User: Which surface of the bacterial acyl-CoA thioester hydrolase YciA does this 78-residue minibinder cover?

Target: MTDANTIHPRGTMILRTLAMPADTNPNGDIFGGWIMAQMDIAGGIMAKEIATGRIVTVAVNGMKFIRPVRVGDVVCCYGEVVKVGKTSITLHLQVWIKPLWQSSDTALRWQVTEADFTYVAIDDNGNKCLLEIAADIHLPPAGAS

Starting binder: DSEEVEETLEKAKAALKKAKEKAKETGKYHLVIMLVSADLSLEEKIDIGDEVLKELFMSPLKDKVRLLIVYSSSDSSQ

Predicted structure:
Amino acid sequence: MTDANTIHPRGTMILRTLAMPADTNPNGDIFGGWIMAQMDIAGGIMAKEIATGRIVTVAVNGMKFIRPVRVGDVVCCYGEVVKVGKTSITLHLQVWIKPLWQSSDTALRWQVTEADFTYVAIDDNGNKCLLEIAADIHLPPAGAS
Amino acid sequence: DSEEVEETLEKAKAALKKAKEKAKETGKYHLVIMLVSADLSLEEKIDIGDEVLKELFMSPLKDKVRLLIVYSSSDSSQ
């Protein structure tokens, strides 16, 4: 418990959402497939901020379900670029949970999953193509639209 | 700035209220994708988002509305 509270997520936060009753399996635990879907959504968001073209998920590696998720947990997806290839982006994604009613300024949160997701650039015909990195697109729109 | 926080929170709550009204009128499941893009710290944006998540969880319409709060990489790095 306490050691999980002192460890920070790897990467940057991409999205937060709420685990709902509709996402549960017959035992009342949140369905692992739903967690994977949140990870894929988060990874797609981060990859689209990096790439200027169409991308598609092609691989998930090293998926670990470390801790169950319960209804009412805030599901927090974090991502970090691991590799940028000629046609691909590989992200390390982690899911952490926080109890809904806990203040965000406490460090009480736990890692529940991790995996590497690989996205590939595709052209208008759906064929793999060279990845175009958004040059200066990390250029924050530091007040720009 | 606490004034900008409150203003942003009220906008986010209004967006949720609108989605709840639509879900009630249509009887359909609604997905809301919310980007908190105000010039606030990451911590402030998280607090705002989580408060809106709390409001959704307390609503009888929580089974009809899904809320996804997105943070850009520039937001997350702040």

Expert: It covers an exposed strand edge, around target I14 to L18, and the loops and helices beside it. The binder's second strand pairs with that edge, while its second helix lies against target R16, V74, K98, L100 and W101. The structures are computed, as is every verdict on whether a change strengthens binding, weakens it or leaves it alone; nothing is measured.

User: What does E43→D do in the binder's second helix?

Expert: It is predicted to be tolerated. The glutamate only grazes target S104 and D105, and the shorter aspartate makes no lasting contact, so there seems little to lose. The starting design remains the current lead.

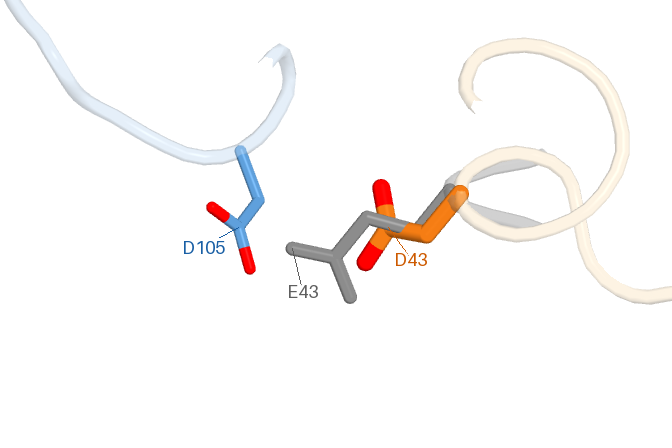
Binder E43→D near target D105, with the old side chain gray, the new one orange and the target blue. In every panel, a dashed line is a polar contact in that particular model; the text counts only contacts that most of the models share.

User: What about L53→Y and F57→R in that helix, with I69→V in the second strand and S76→M in the following loop?

Expert: Predicted affinity is much lower. Binder L53 and F57 normally cover a hydrophobic patch including target L18, V74 and L100, while I69 pairs with target R16 and S76 touches target T12 and M13. This candidate cannot be placed reliably. Polar groups may suit that patch poorly, but no single change can be blamed.

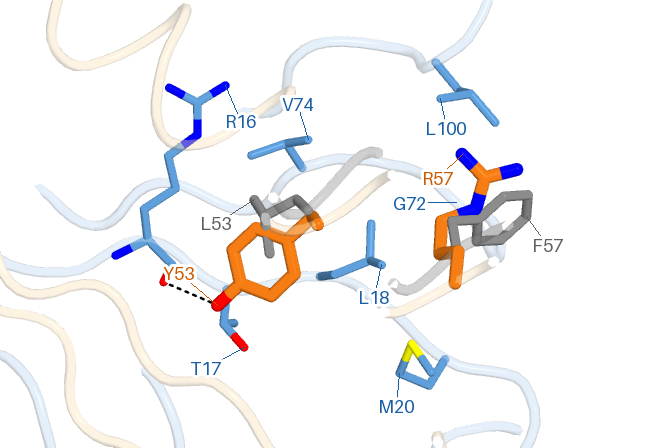
Binder F57→R and L53→Y with target L18, M20, V74 and L100.

User: And D63→Q, in the loop before the second strand?

Expert: Affinity is expected to stay about level. The aspartate brushes target P21, whereas glutamine rests on it and hydrogen-bonds to the backbone of target A22. These added contacts bring no evident benefit, and the change is not kept.

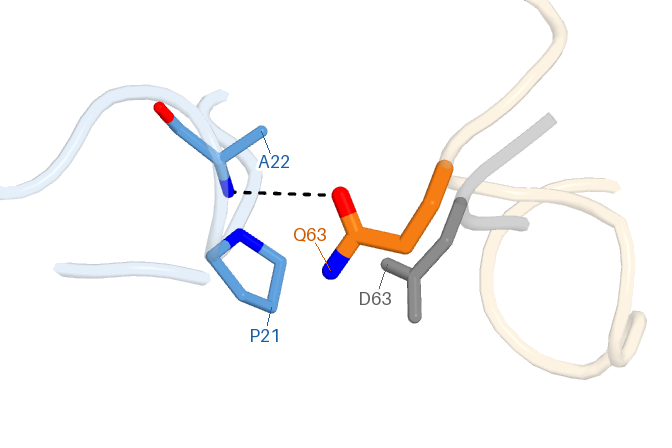
Binder D63→Q beside target P21 and A22.

User: How does L42→E, in the second helix, fare?

Expert: It is predicted to be advantageous, and this candidate becomes the current lead. Leucine scarcely reaches target M13. Glutamate lies against target M13, T106 and R109, hydrogen-bonds to target Y78 and forms a salt bridge with that arginine. An underused position thus gains polar partners, which probably outweighs the packing lost between binder L56 and target M20, and between binder R66 and target W34.

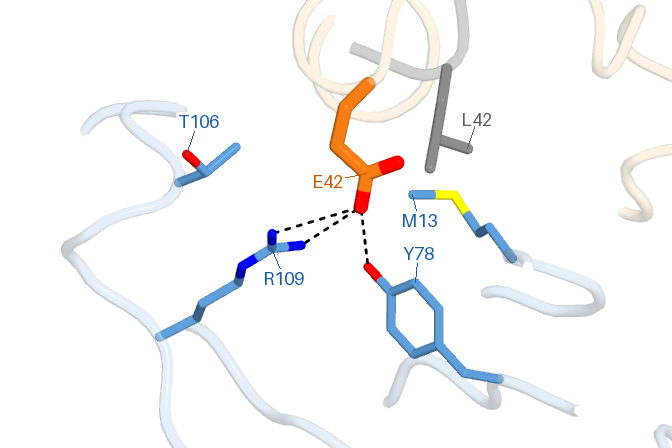
Binder L42→E with target M13, Y78, T106 and R109, the old binder overlaid on the new pose.

User: What happens with R66→Y in the second strand?

Expert: This is expected to reduce affinity. Arginine forms a salt bridge with target D23 and a hydrogen bond to the backbone of target L18. Tyrosine instead touches target T17 and bonds to target Q38, apparently a poor exchange for a positive charge facing an aspartate.

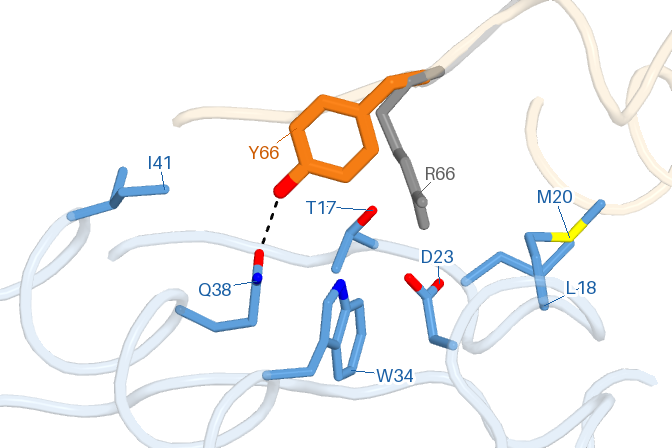
Binder R66→Y among target T17, L18, D23 and Q38.

User: Suppose E42→D comes with R66→P, L68→A and Y71→F in the second strand?

Expert: The set is predicted to be severely damaging, and no dependable complex emerges. In the current lead, binder E42 and R66 make salt bridges, while L68 and Y71 cover the target's edge strand. Proline can disrupt a strand, and shorter side chains may miss their partners, but these effects cannot be separated.

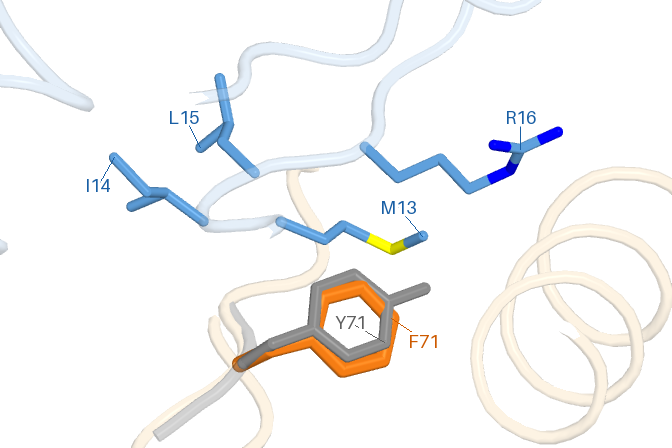
Binder Y71→F alongside target M13, I14, L15 and R16.

User: What does F57→I do by itself?

Expert: Predicted affinity hardly moves, so F57 stays. Isoleucine preserves the packing on target L18 and L100 and adds target M20, although binder Y71 loses its packing on target I14. This suggests that the patch can accept a hydrophobic side chain without an aromatic ring.

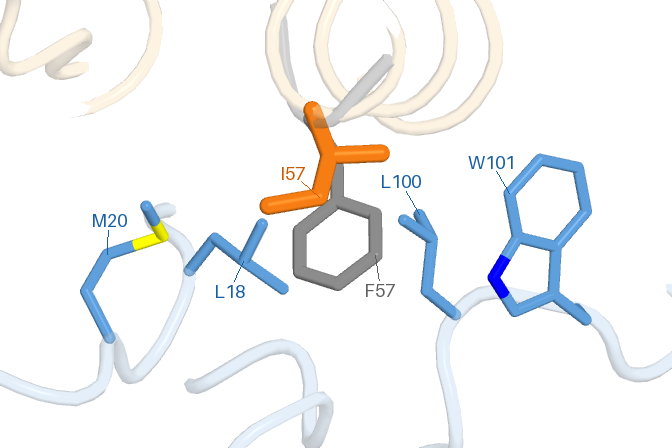
Binder F57→I with target L18, M20, L100 and W101.

User: And L53→K, one helical turn away?

Expert: It is expected to reduce affinity sharply. In the current lead, leucine nestles against target T17, L18 and V74; with lysine, the binder has no convincing placement. The likely cost is burying a charge on a largely nonpolar surface, where little replaces the water it gives up.

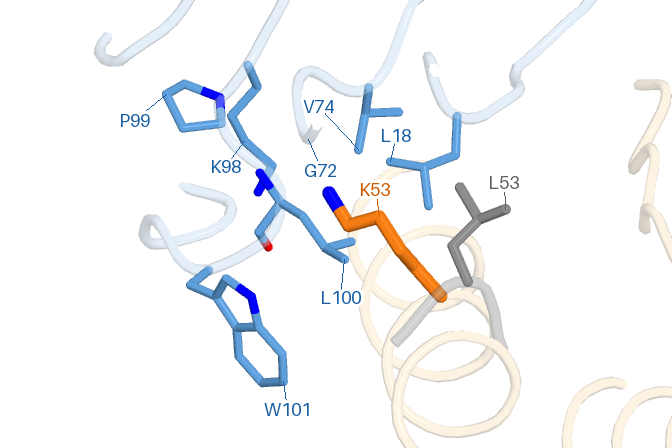
Binder L53→K, overlaid on the earlier pose, near target L18, V74, K98 and L100.

User: How about E42→N, E43→D and F57→M, plus K62→M in the loop after the helix?

Expert: Together they give a far lower predicted affinity. Asparagine loses the glutamate's hold on target Y78 and R109, and binder R66 loses its bond to the backbone of target L18. Both methionines maintain the earlier packing, on target L18 and L100 from position 57 and target M20 from position 62. Since E43→D is neutral in the starting design, position 42 is a plausible cause, though not an isolated one.

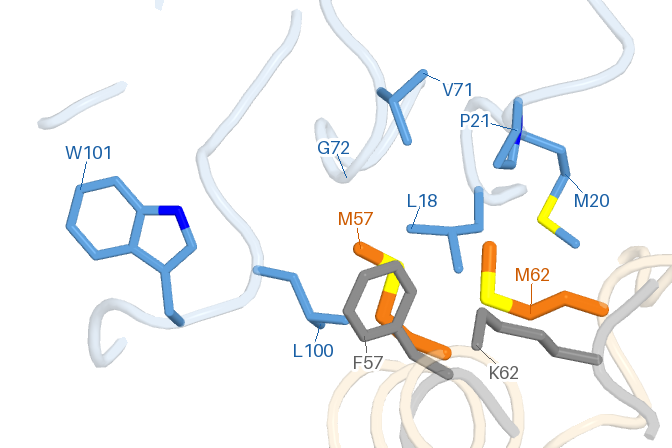
Binder F57→M and K62→M near target L18, M20, P21 and L100.

User: What of E42→R, D50→N, K62→R and L68→M?

Expert: This combination is predicted to be highly damaging, leaving the bound arrangement uncertain. It removes two acids from the binder's second helix: E42, which pairs with target R109, and D50, which pairs with target R16 and K98. Lost charge complementarity is a reasonable explanation, although the other changes may contribute.

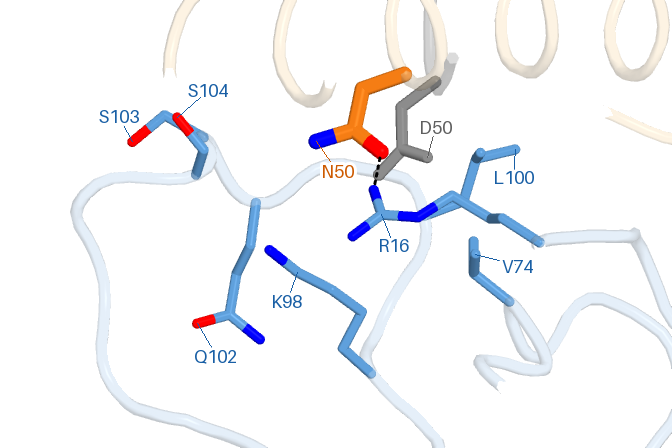
Binder D50→N with target R16, V74, K98 and S104.

User: What follows from K54→E in the second helix?

Expert: The charge reversal is predicted to be tolerated, but it is not carried forward. Lysine leans on target L100 and W101, and glutamate still reaches the leucine. The contact probably depends more on the side chain's carbon stem than on its charged tip.

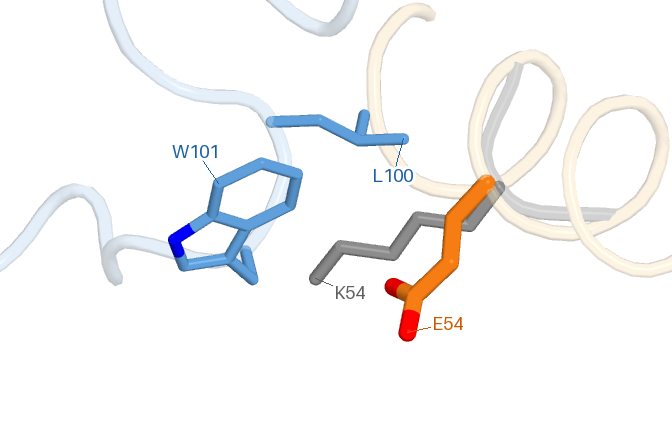
Binder K54→E beside target L100 and W101.

User: And K45→R and D47→E in the helix, with L68→M and I69→V in the strand?

Expert: Predicted affinity falls steeply. Binder positions 45 and 47 now only skim target M13 and S104, and position 68 shifts from target L15 and T17 to target I41. Valine keeps the backbone pairing with target R16, but binder E42 loses its bond to target Y78. Individually conservative changes may add up to a poor fit.

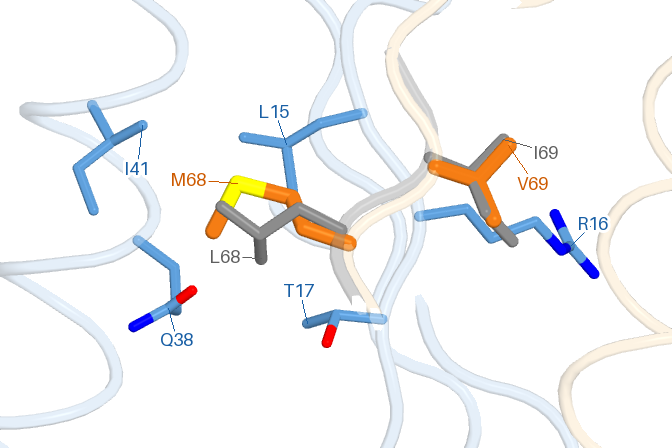
Binder L68→M and I69→V with target L15, R16, T17 and I41.

User: What about D47→K, R66→K and Y71→F, with S74→K in the loop after the strand?

Expert: These are expected to enhance affinity, and all four enter the current lead. Binder K74 forms a salt bridge with target D136 and bonds to the backbone of target E49, where serine had no stable contact. Binder K66 retains the links to target L18 and D23 and adds packing on target W34. Binder F71 packs less widely than tyrosine but still pairs with target I14. Binder K47 lets go of target S104, which bonds to binder D50 instead. The new salt bridge may help, but the credit belongs to the group.

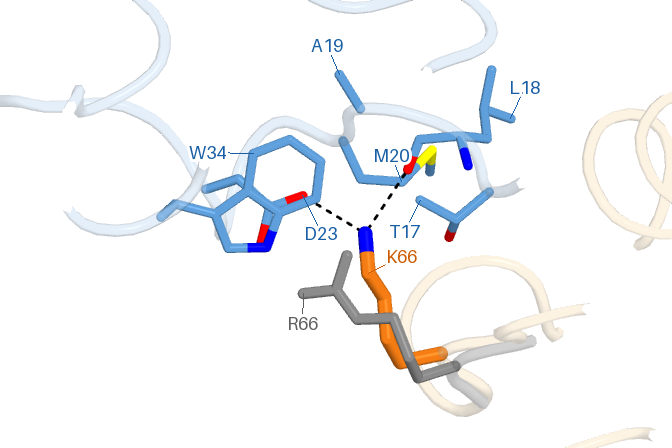
Binder R66→K with target L18, M20, D23 and W34.

User: How does L53→F compare with that design?

Expert: Its predicted affinity is lower. Leucine touches target T17 and V74, and phenylalanine adds target R16 and L18, yet binder K74 loses its salt bridge with target D136. The larger ring may nudge the binder out of position, so more local packing need not mean a better interface.

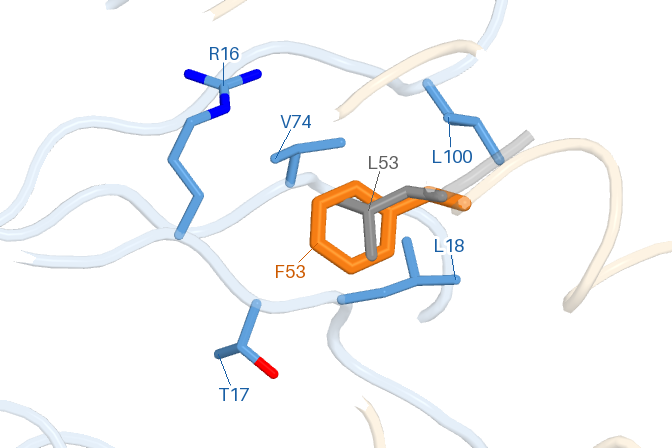
Binder L53→F among target R16, T17, L18 and V74.

User: What does D50→Q do?

Expert: It is predicted to be very damaging. Aspartate bridges target R16 and K98 and bonds to target S104. With glutamine, the binder adopts a different pose, in which this residue meets target K128. A neutral amide cannot replace those salt bridges, which suggests that the acid helps set the binder's position.

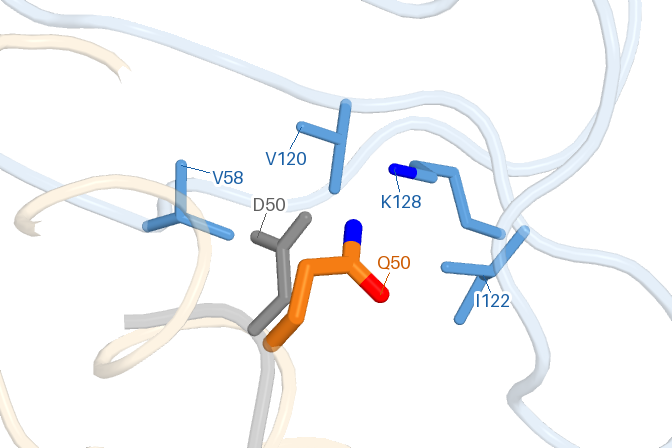
Binder D50→Q with target V58, V120, I122 and K128, the old binder overlaid on the new pose.

User: And K66→S?

Expert: A large drop in affinity is expected. Serine keeps none of lysine's contacts with target L18, D23 and W34, and farther away binder E42 disengages from target Y78 and R109. Taken with the tyrosine result, this points to a need for both reach and positive charge at position 66.

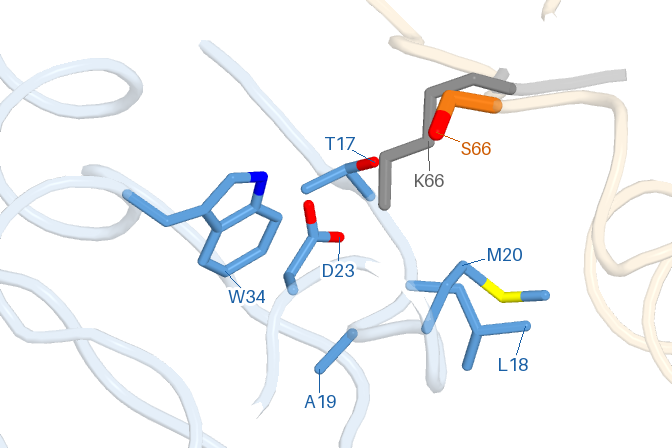
Binder K66→S near target L18, D23 and W34.

User: What comes of A15→Q in the first helix, L35→D in the first strand, D39→G in a loop and E55→A in the second helix?

Expert: Predicted affinity is far lower. None of these positions holds on to the target before or after, so their contacts do not explain the result. Binder E42 does lose target Y78 and R109. An aspartate replacing a strand leucine might disturb the binder's fold, but that is conjecture.

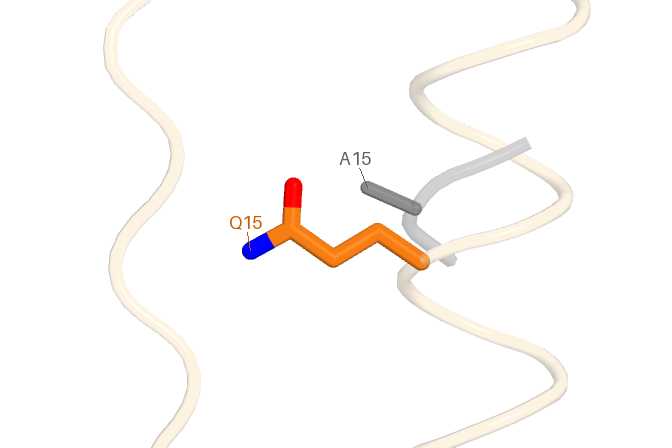
Binder A15→Q, with no target residue near enough to be drawn.

User: How about M34→I and V36→P in the first strand, M58→K in the second helix and S72→T in the second strand?

Expert: The group is predicted to be tolerated, and the current lead stands. Positions 34 and 36 make no sustained target contact, and lysine rests on target W101 as methionine does. Threonine gives up serine's hydrogen bond to target E49, but binder S73 gains bonds to that residue, perhaps compensating.

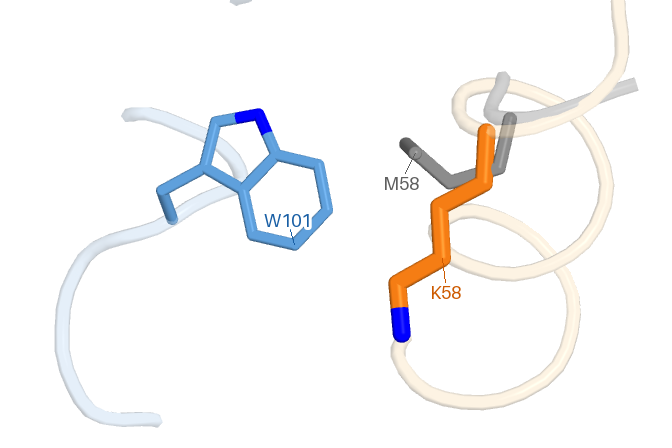
Binder M58→K beside target W101.

User: Which design comes out best overall?

Expert: It is the candidate carrying L42→E, D47→K, R66→K, Y71→F and S74→K, whose predicted affinity is much higher than the starting binder's and whose interface is modelled with confidence.

Final binder: DSEEVEETLEKAKAALKKAKEKAKETGKYHLVIMLVSADLSEEEKIKIGDEVLKELFMSPLKDKVKLLIVFSSKDSSQ

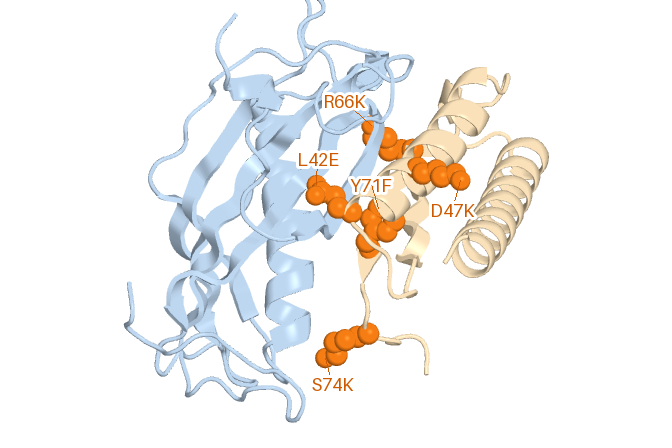
The whole final complex, with the target pale blue, the binder pale orange and side chains that differ from the start as orange spheres.

User: What does this target want from a binder?

Expert: The predictions favor a strand that pairs with the target's exposed edge, through backbone bonds from binder L67, I69 and F71 to target T17, R16 and I14, with matching charges around it. On the helix, binder E42 meets target Y78 and R109, and binder D50 meets target R16 and K98. Position 66 calls for lysine or arginine facing target D23. Lysine at 74, facing target D136, may help too, though its effect is never isolated.

Hydrophobic packing completes the interface. Leucine is favored at binder 53, against target V74, and either phenylalanine or isoleucine serves at 57, against target L18 and L100. Binder positions 43, 54 and 63 appear more permissive.

The predictions argue against a charge or a bulky ring at 53, a neutral amide at 50 and an uncharged residue at 66. They also suggest caution with sets of changes that loosen binder E42 from its partners, even when those changes look conservative or lie away from the interface.